# Refining an antibody against an HD domain-containing protein

The target, an HD domain-containing protein from Heliobacteriaceae: MQLHADQERKLSKNEMLYCSERRRPYVGHLLAVASMLIECGRPEEEVIAALLHDAVEDQGGRAMAEKIASLFGQDVRDLVLECSDADDTPKPPWLERKQKYLAHLEEASTGALYVSLADKIHNGRSLLHDIERYGEEVWSRFHATKEQTLWYYDEFSKVIRRRLPDEVLVREVTQIVKELHRISSLK

The starting antibody Fv: VH: QVQLVQSGAEVKKPGSSVKVSCKASGGIFIIHAFSWVRQAPGQGLEWMGGIIVEFGITNYAQKFQGRVTITADESTSTAYMELSSLRSEDTAVYYCARLKSYGESPYSLDEYYPDIWGQGTTVTVSS VL: QSALTQPASVSASPGQSITISCTGTSSDIGGGGYVSWYQQHPGKAPKLLIFDVDQRASGVSHRFSGSKSGNTASLTISGLQAEDEADYYCASSSSSTPIVFGTGTKVTVL

Predicted structure:
């Protein structure tokens, strides 16, 4: 809810209508993911889970999951956990964890697939936008290489197309993956 | 090749505030995240908080919540840490560090690790 | 909020191998937390050695290796050299903190 707060004190009225693309609040991401699920007619529990989908990973685990269960019910807690990489076993290296997650998506609930799809779409759009604005240095934010990230988006799109073959939103992630490959090969 | 250069040593009285700067060069500042880590004399490293510059997202260690403010100024490529209500136990070397994300998303509050560190700023709090 | 536990000091002769433990809980290292390791020479800033449990940072000697089992991460320095004399810190995440450091280990080369 703190969109553009840092910059508003110095902007004219017209400049405030052209929001800085560099300042995308985290709440904007959560709302975008939730909005996609609402437009797809998904149930309230999935929309709530979308708003909370990073909470367990970002806030460090089990205490947050139990708070979610207390406030929103176990169905929402279970869905949020289903959407995250967090688990009780020692984490393997990045590649192995992403392979495990992709294998999990093969078996995931429809709700988790929709949250994951919307999340990947918004992350992918933002990545494309940032690469266009800032160039190749954007890849240095992450420990994963460009090639690993492209591989991950490729594999994600394959699973989601198979699991949600009639969902029109799947076309958007497919186009994002295609565009990521195009912009990466030009450089 | 990002390099972090911090402001100079400070001597402060109890009850005052200190604001330490961390100027980044050799990269595009807005796309990165930064942390502040302190080290009291003879002690270990203690995470204080961090900022994701592009989104203005901050996260503070519970111990410092309410006393620490972390900000960034894109026009000067500089991150800041301000610690208020200083006590003698706040005497330490304060480091800034650039973070890399273990995650896949620029929006995520995923786990991070410091990969590039500033030279440190000594803050001494004495009466 | 709790620091990860490391031995206060470890010493060995040049050419020997040492292992530094970093013990947490099921809420951090044992709960899937990523692990990184830092070297700090006296008067200097920390330097990244290892990230993602066992991945060496660019330019770091293959004499440094990392591993993790259960609630404990380990840094091994093989072929100990005089310049390895420094303080070493592990770091991970916990349920309450994105970054939590270990207590630190002073390595002495005899």
């Amino acid at each position: 809810m703190q969109l553009h707060a840092d910059q508003e004190r110095k902007l004219s009225k017209n400049e405030m209508l052209y929001c800085s693309e560099r300042r995308r609040p985290y709440v904007g991401h959560l709302l975008a993911v939730a909005s996609m699920l609402i437009e797809c007619g998904r149930p309230e529990e999935e929309v709530i889970a979308a708003l909370l989908h990073d909470a367990v990973e970002d806030q460090g685990g089990r205490a947050m999951a139990e708070k979610i269960a207390s406030l929103f019910g176990q169905d929402v807690r279970d869905l949020v956990l289903e959407c995250s990489d967090a688990d009780d076993t020692p984490k393997p290296p990045w590649l192995e964890r992403k392979q495990k997650y992709l294998a999990h998506l093969e078996e995931a609930s429809t709700g988790a697939l929709y949250v994951s799809l919307a999340d990947k779409i918004h992350n992918g759009r933002s990545l494309l936008h940032d690469i266009e604005r800032y160039g190749e240095e954007v890849w240095s934010r992450f420990h994963a290489t460009k090639e690993q990230t492209l591989w991950y988006y490729d594999e994600f799109s394959k699973v989601i197309r198979r699991r949600l073959p009639d969902e029109v939103l799947v076309r958007e992630v497919t186009q994002i993956v295609k565009e990521l490959h195009r912009i990466s090969s030009l450089k | 090749q990002v390099q972090l250069v911090q402001s100079g040593a400070e001597v402060k009285k109890p009850g005052s505030s200190v604001k330490v700067s961390c100027k980044a060069s050799g990269g595009i500042f807005i796309i990165h995240a930064f942390s502040w880590v302190r080290q009291a004399p003879g002690q270990g490293l203690e995470w204080m908080g961090g900022i994701i510059v592009e989104f203005g997202i901050t996260n503070y260690a519970q111990k410092f919540q309410g006393r620490v403010t972390i900000t960034a100024d894109e026009s000067t490529s500089t991150a800041y840490m301000e610690l208020s209500s200083l006590r003698s136990e706040d005497t330490a070397v304060y480091y800034c560090a650039r973070l890399k994300s273990y995650g896949e998303s620029p929006y995520s509050l995923d786990e991070y690790y410091p990969d590039i560190w500033g030279q440190g700023t000594t803050v001494t709090v004495s009466s | 909020q709790s620091a990860l536990t490391q031995p206060a000091s470890v010493s060995a002769s040049p050419g020997q191998s040492i292992t530094i433990s970093c013990t947490g809980t099921s809420s951090d290292i044992g709960g899937g937390g990523y692990v990184s390791w830092y070297q700090q020479h006296p008067g200097k800033a920390p330097k990244l050695l290892i990230f993602d449990v066992d991945q060496r940072a660019s330019g770091v000697s293959h004499r440094f290796s990392g591993s993790k089992s259960g609630n404990t991460a380990s840094l091994t320095i093989s072929g100990l050299q005089a310049e390895d004399e420094a303080d070493y810190y592990c770091a991970s995440s916990s349920s309450s903190t994105p970054i939590v450091f270990g207590t630190g280990t002073k390595v002495t080369v005899l």

Numbering runs sequentially along each chain rather than following an antibody scheme. Binder residues are marked heavy or light; all others are the target's. Every structure and outcome here is a prediction from modeled complexes, not a measurement.

The site spans helices and loops. Heavy CDR-H1 lies against Y134 and E137, and CDR-H2 against P25 and Y26. The long CDR-H3 reaches K120, N123 and the S140–H143 stretch, while the light chain meets W94, R97 and H143. Each trial is compared with the current lead, initially this design.

## Trial 1

Heavy S101 forms backbone hydrogen bonds with R141 and H143, light G31 grazes T89, and light Y34 rests against R97 and hydrogen-bonds to it. How would heavy S101Y + light G31K + light Y34R fare?

Likely far worse, so the lead stands. The model cannot place this variant reliably, leaving no new contacts to read. A tyrosine might crowd the backbone pairing, or the arginine might repel R97, but no mutation can be singled out.

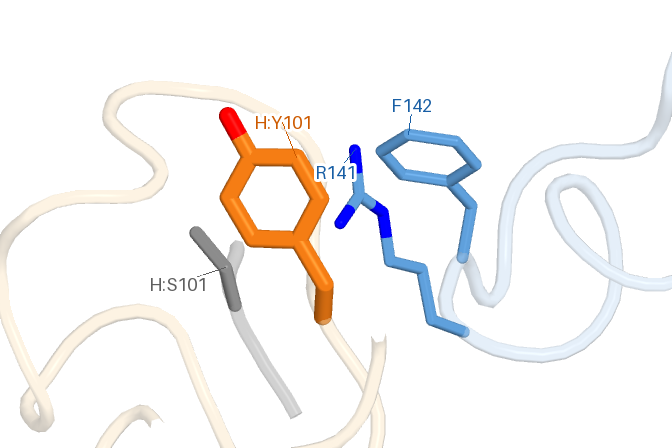
Heavy S101Y near R141 and F142, with the old side chain gray, the new one orange and target residues blue. In every panel, a dashed line is a polar contact in that particular model; the text follows the consensus of the predictions, so the two can differ.

## Trial 2

Heavy F55 lies against P25, light I29 has no lasting contact, and light G32 skims K91. Is heavy F55Y + light I29F + light G32S predicted to strengthen or weaken binding?

It is predicted to strengthen it, and becomes the current lead. Light F29 now covers T89 and P90, while heavy Y55 and light S32 keep their predecessors' contacts. The pose shifts, bringing heavy K100 against F142 and H143 but costing heavy Y107 its hydrogen bond to S126. Aromatic rings sit well on proline, so light F29 is a plausible, though unisolated, contributor.

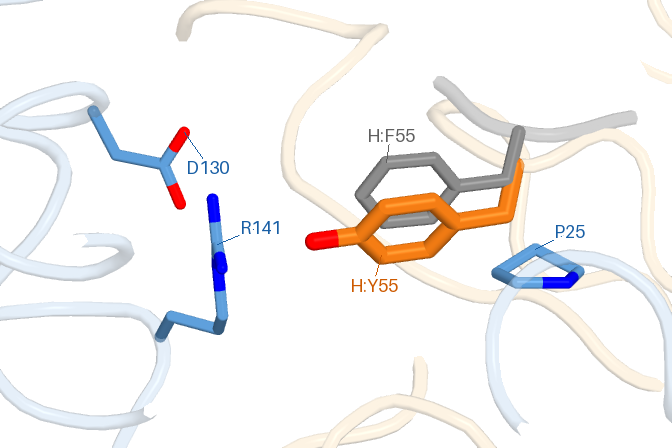
Heavy F55Y with P25, D130 and R141, the old binder overlaid on the new pose.

## Trial 3

Light G31 brushes E57, light D54 sits against P93, and light S95 has no stable partner. How does light G31A + light D54Y + light S95D look for binding?

Poor: predicted binding deteriorates, and the lead stays. Light A31 grazes K91, light Y54 remains on P93, and light D95 finds no partner. As the pose moves, light F29 loses P90 and light D52 stops nestling against W94. Those losses may outweigh new heavy-chain contacts with R24, Y26 and W94.

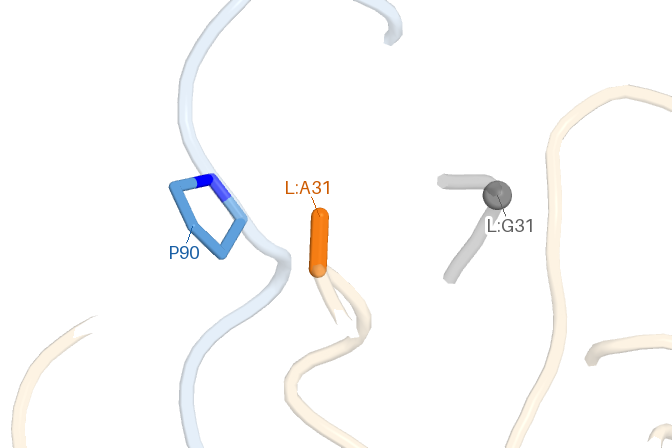
Light G31A near P90, the old binder superimposed on the new pose.

## Trial 4

Light D52, in CDR-L2, touches P93, W94 and H143, hydrogen-bonds to the W94 backbone and forms a salt bridge with R97. What impact does light D52F have on binding strength?

Predicted strength falls sharply, so the mutation is dropped. Light F52 still touches W94 and H143, but the hydrogen bond and salt bridge vanish and the pose shifts. Despite its ring-shaped neighbors, this position appears to need a carboxylate, which can both accept a backbone hydrogen bond and offset the arginine's charge.

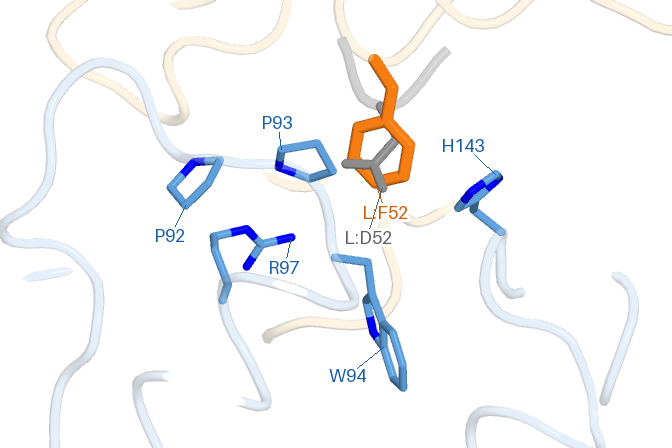
Light D52F among P92, P93, W94, R97 and H143.

## Trial 5

Neither heavy F34 in CDR-H1 nor heavy L99 in CDR-H3 touches the target consistently. Were the binder to carry heavy F34Y + heavy L99E, how would it fare?

Likely better, and both mutations are carried forward. Neither new residue engages the target, so contacts do not explain the gain. An effect on how the loops are supported is possible.

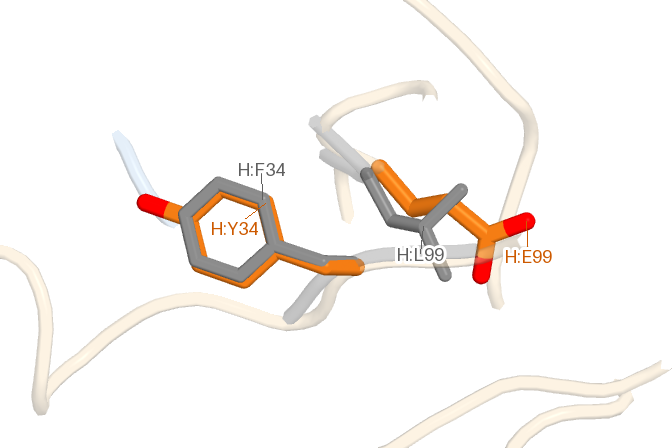
Heavy F34Y + heavy L99E, with no target residue near enough to show.

## Trial 6

Heavy Y102 lies against H143 and bonds to it through its backbone. Heavy G103 skims F142, and light G31 grazes E57 and K91. Would heavy Y102D + heavy G103P + light G31A strengthen or weaken binding?

The prediction is a large weakening, and the lead stands. Heavy D102 gains a salt bridge with R97, heavy P103 meets F142 and A144, and light A31 brushes P90–P93. However, in the shifted pose heavy D102 no longer holds H143, heavy S101 loses F142 and its backbone bond to H143, and light F29 leaves T89. The new salt bridge apparently cannot offset the combined disruption.

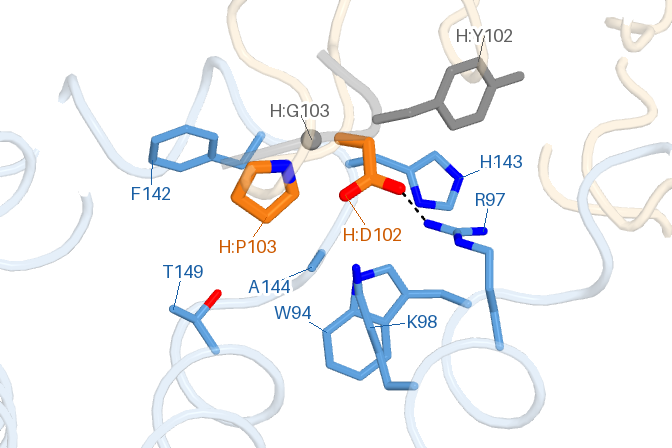
Heavy Y102D + heavy G103P near W94, R97, K98, F142, H143 and A144.

## Trial 7

Heavy G27 only brushes E137, and light G30 has no regular contact. How does heavy G27K + light G30R look?

Unfavorable: modeled binding declines, so neither is kept. Heavy K27 leans on E137 without forming a salt bridge, and light R30 just reaches Y18. The pose changes, breaking the heavy I28 backbone bond to E137 and the heavy E104 salt bridge with K120. Replacing flexible glycines may reshape the loops at a cost that new hydrogen bonds to W94 and N123 do not repay.

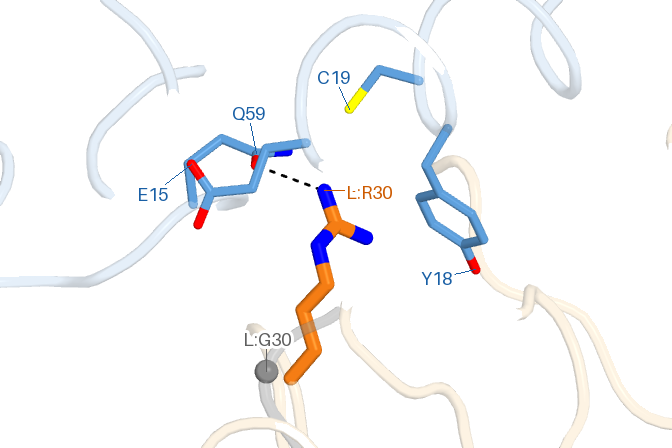
Light G30R near E15, Y18, C19 and Q59, the old binder overlaid on the new pose.

## Trial 8

Heavy Y55 now only grazes D130, while heavy K100 rests against F142. What does heavy Y55E + heavy K100V do to binding strength?

Predicted strength is about the same, and the lead is retained. Heavy E55 has no lasting contact, heavy V100 touches F142 and H143, and the shifted pose loses the salt bridge between heavy E54 and R141. Heavy position 100 may contribute nonpolar surface more than charge, though opposing effects could be canceling.

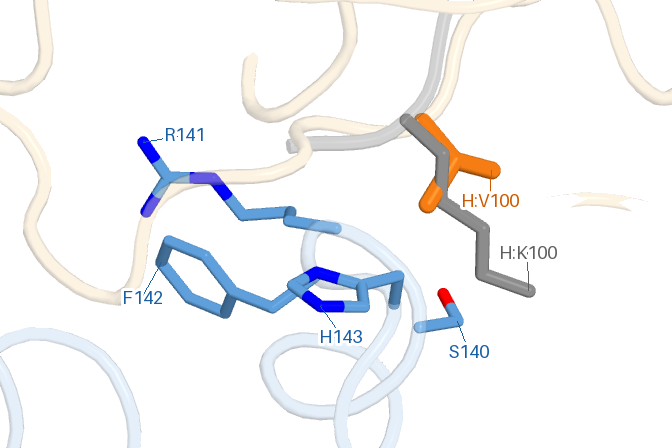
Heavy K100V beside S140, R141, F142 and H143.

## Trial 9

Light G31 makes glancing contact with E57 and K91. How would light G31A fare on its own?

Likely worse, so the glycine stays. Light A31 brushes only E57, and the pose moves: light F29 loses T89 and heavy S101 loses F142, although heavy Y107 gains H122 and S126. Glycine allows backbone shapes that alanine disfavors, which CDR-L1 may need. This mutation could also account for part of the losses in trials 3 and 6.

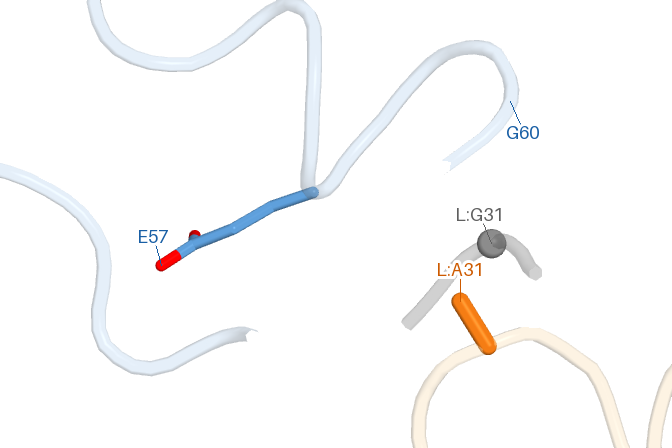
Light G31A near E57 and G60.

## Trial 10

Heavy S108, in CDR-H3, skims D58. Is heavy S108T expected to strengthen or weaken binding?

Neither; predicted binding stays about level, and the lead is unchanged. Heavy T108 makes no consistent contact. Losing so faint a touch probably costs little, and the extra methyl finds nothing to grip.

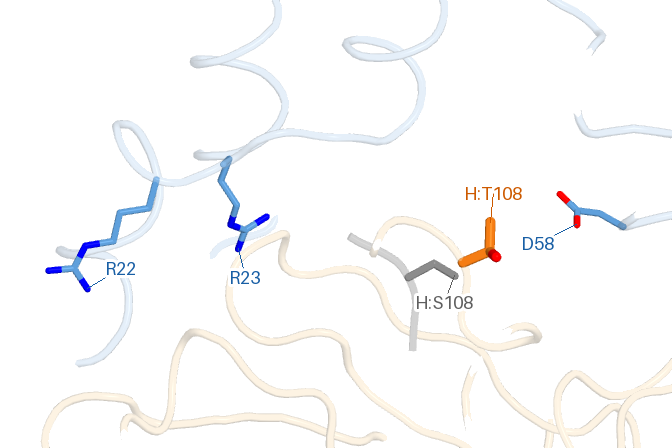
Heavy S108T with R22, R23 and D58.

## Trial 11

Heavy N59 has no stable partner, and heavy D110 sits close to the similarly charged D58. How does heavy N59D + heavy D110H look for binding?

Unremarkable, with predicted binding essentially unchanged, so the lead stays. The like-charge pairing disappears, but neither new residue engages the target. Light S32 settles against K91, while light D52 and light D54 loosen from W94 and P93. The repulsion may be mild, or its relief may be offset.

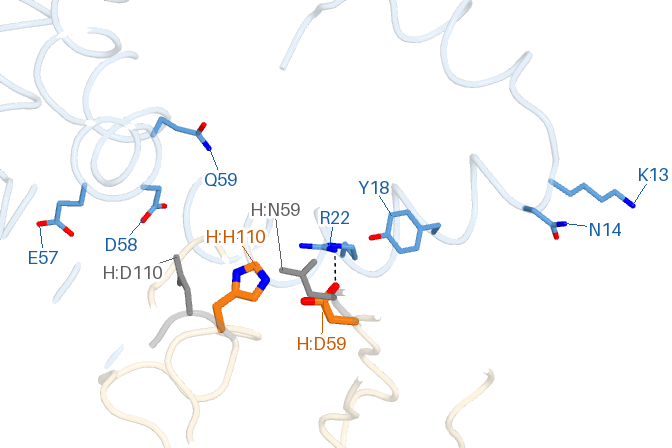
Heavy N59D + heavy D110H near Y18, R22, E57, D58 and Q59.

## Trial 12

Heavy G103 grazes F142, and light D54 rests against P93. What is the impact of heavy G103E + light D54N?

Predicted binding strength increases, making this the current lead. Heavy E103 forms salt bridges with R97 and K98, despite nearing the acidic D85, and the heavy Y102 backbone bonds to R97. Light N54 only brushes P93, and heavy S101 loses F142 and its backbone bond to H143. A glutamate reaching this basic patch is the likeliest explanation, though it is not tested alone.

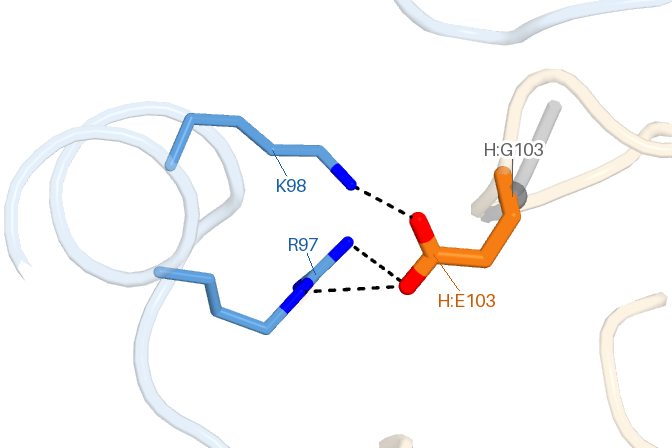
Heavy G103E beside R97 and K98.

## Trial 13

Heavy I28 lies against Y134 and E137, with a backbone bond to the latter. Heavy H32 also hydrogen-bonds to E137, and light V53 skims K91 and P93. How would heavy I28Y + heavy H32Q + light V53Q fare?

Likely worse, and the lead stands. Heavy Y28 still covers Y134 and E137 but lacks the backbone bond, heavy Q32 bonds to S140 instead, and light Q53 bonds to the K91 backbone. The shifted pose also breaks the heavy R98 salt bridge with E137. Stripping that glutamate of polar partners probably costs more than the new bonds return.

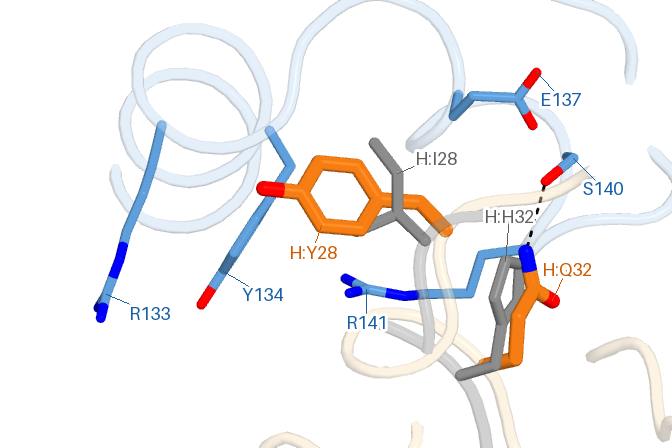
Heavy I28Y + heavy H32Q near R133, Y134, E137, S140 and R141.

## Trial 14

Heavy P106, in CDR-H3, has only fleeting contact with R141. Would heavy P106A strengthen or weaken binding?

It is predicted to strengthen it, and is kept. Heavy A106 has no lasting contact itself, but heavy S101 and heavy E104 now lie against F142, and heavy S105 hydrogen-bonds to N123. Removing proline's backbone constraint may let the loop settle more closely.

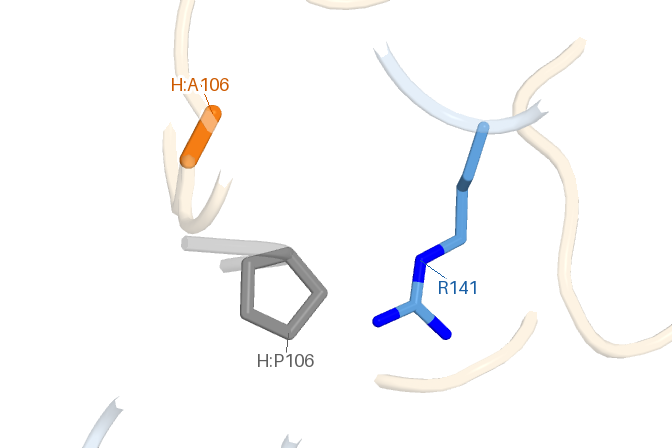
Heavy P106A near R141.

## The resulting design

The best design carries heavy F34Y + F55Y + L99E + G103E + P106A and light I29F + G32S + D54N. It is predicted to bind far better than the start, with a confidently modeled interface.

Its sequence: VH: QVQLVQSGAEVKKPGSSVKVSCKASGGIFIIHAYSWVRQAPGQGLEWMGGIIVEYGITNYAQKFQGRVTITADESTSTAYMELSSLRSEDTAVYYCAREKSYEESAYSLDEYYPDIWGQGTTVTVSS VL: QSALTQPASVSASPGQSITISCTGTSSDFGGSGYVSWYQQHPGKAPKLLIFDVNQRASGVSHRFSGSKSGNTASLTISGLQAEDEADYYCASSSSSTPIVFGTGTKVTVL

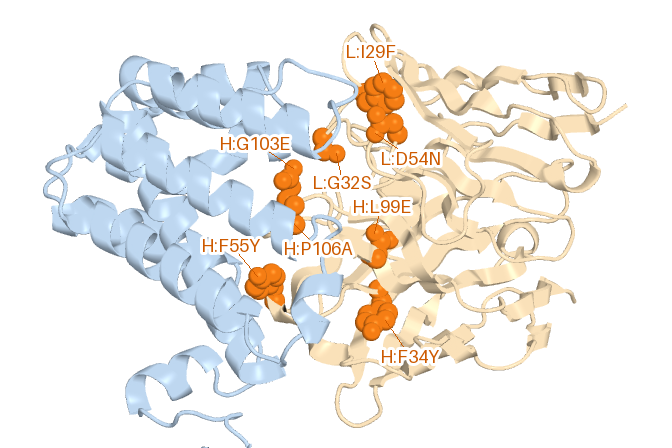
The final complex, with the target pale blue, the binder pale orange and side chains that differ from the start as orange spheres.

## What this target wants

The predictions favor acidic side chains facing the target's basic residues: light D52 at R97 and the W94 backbone, heavy E103 at R97 and K98, and heavy E104 at K120. E137 suits polar partners, namely heavy H32, heavy R98 and the heavy I28 backbone, with isoleucines at heavy 28, 30 and 31 covering Y134.

The favored designs also place aromatic rings at light 29 against T89 and P90, heavy 102 against H143, and heavy 107 against Y26 and H29. They keep a small serine at heavy 101, pairing with the R141 and H143 backbone, and prefer alanine to proline at heavy 106.

The clearest changes to avoid are replacing the light D52 carboxylate with a hydrophobic ring and giving light G31 even a methyl group. Combinations that disturb the hold on E137 or replace heavy S101 or heavy Y102 are also predicted to fare poorly, while the substitutions tried at heavy 59, 108 and 110 offer little.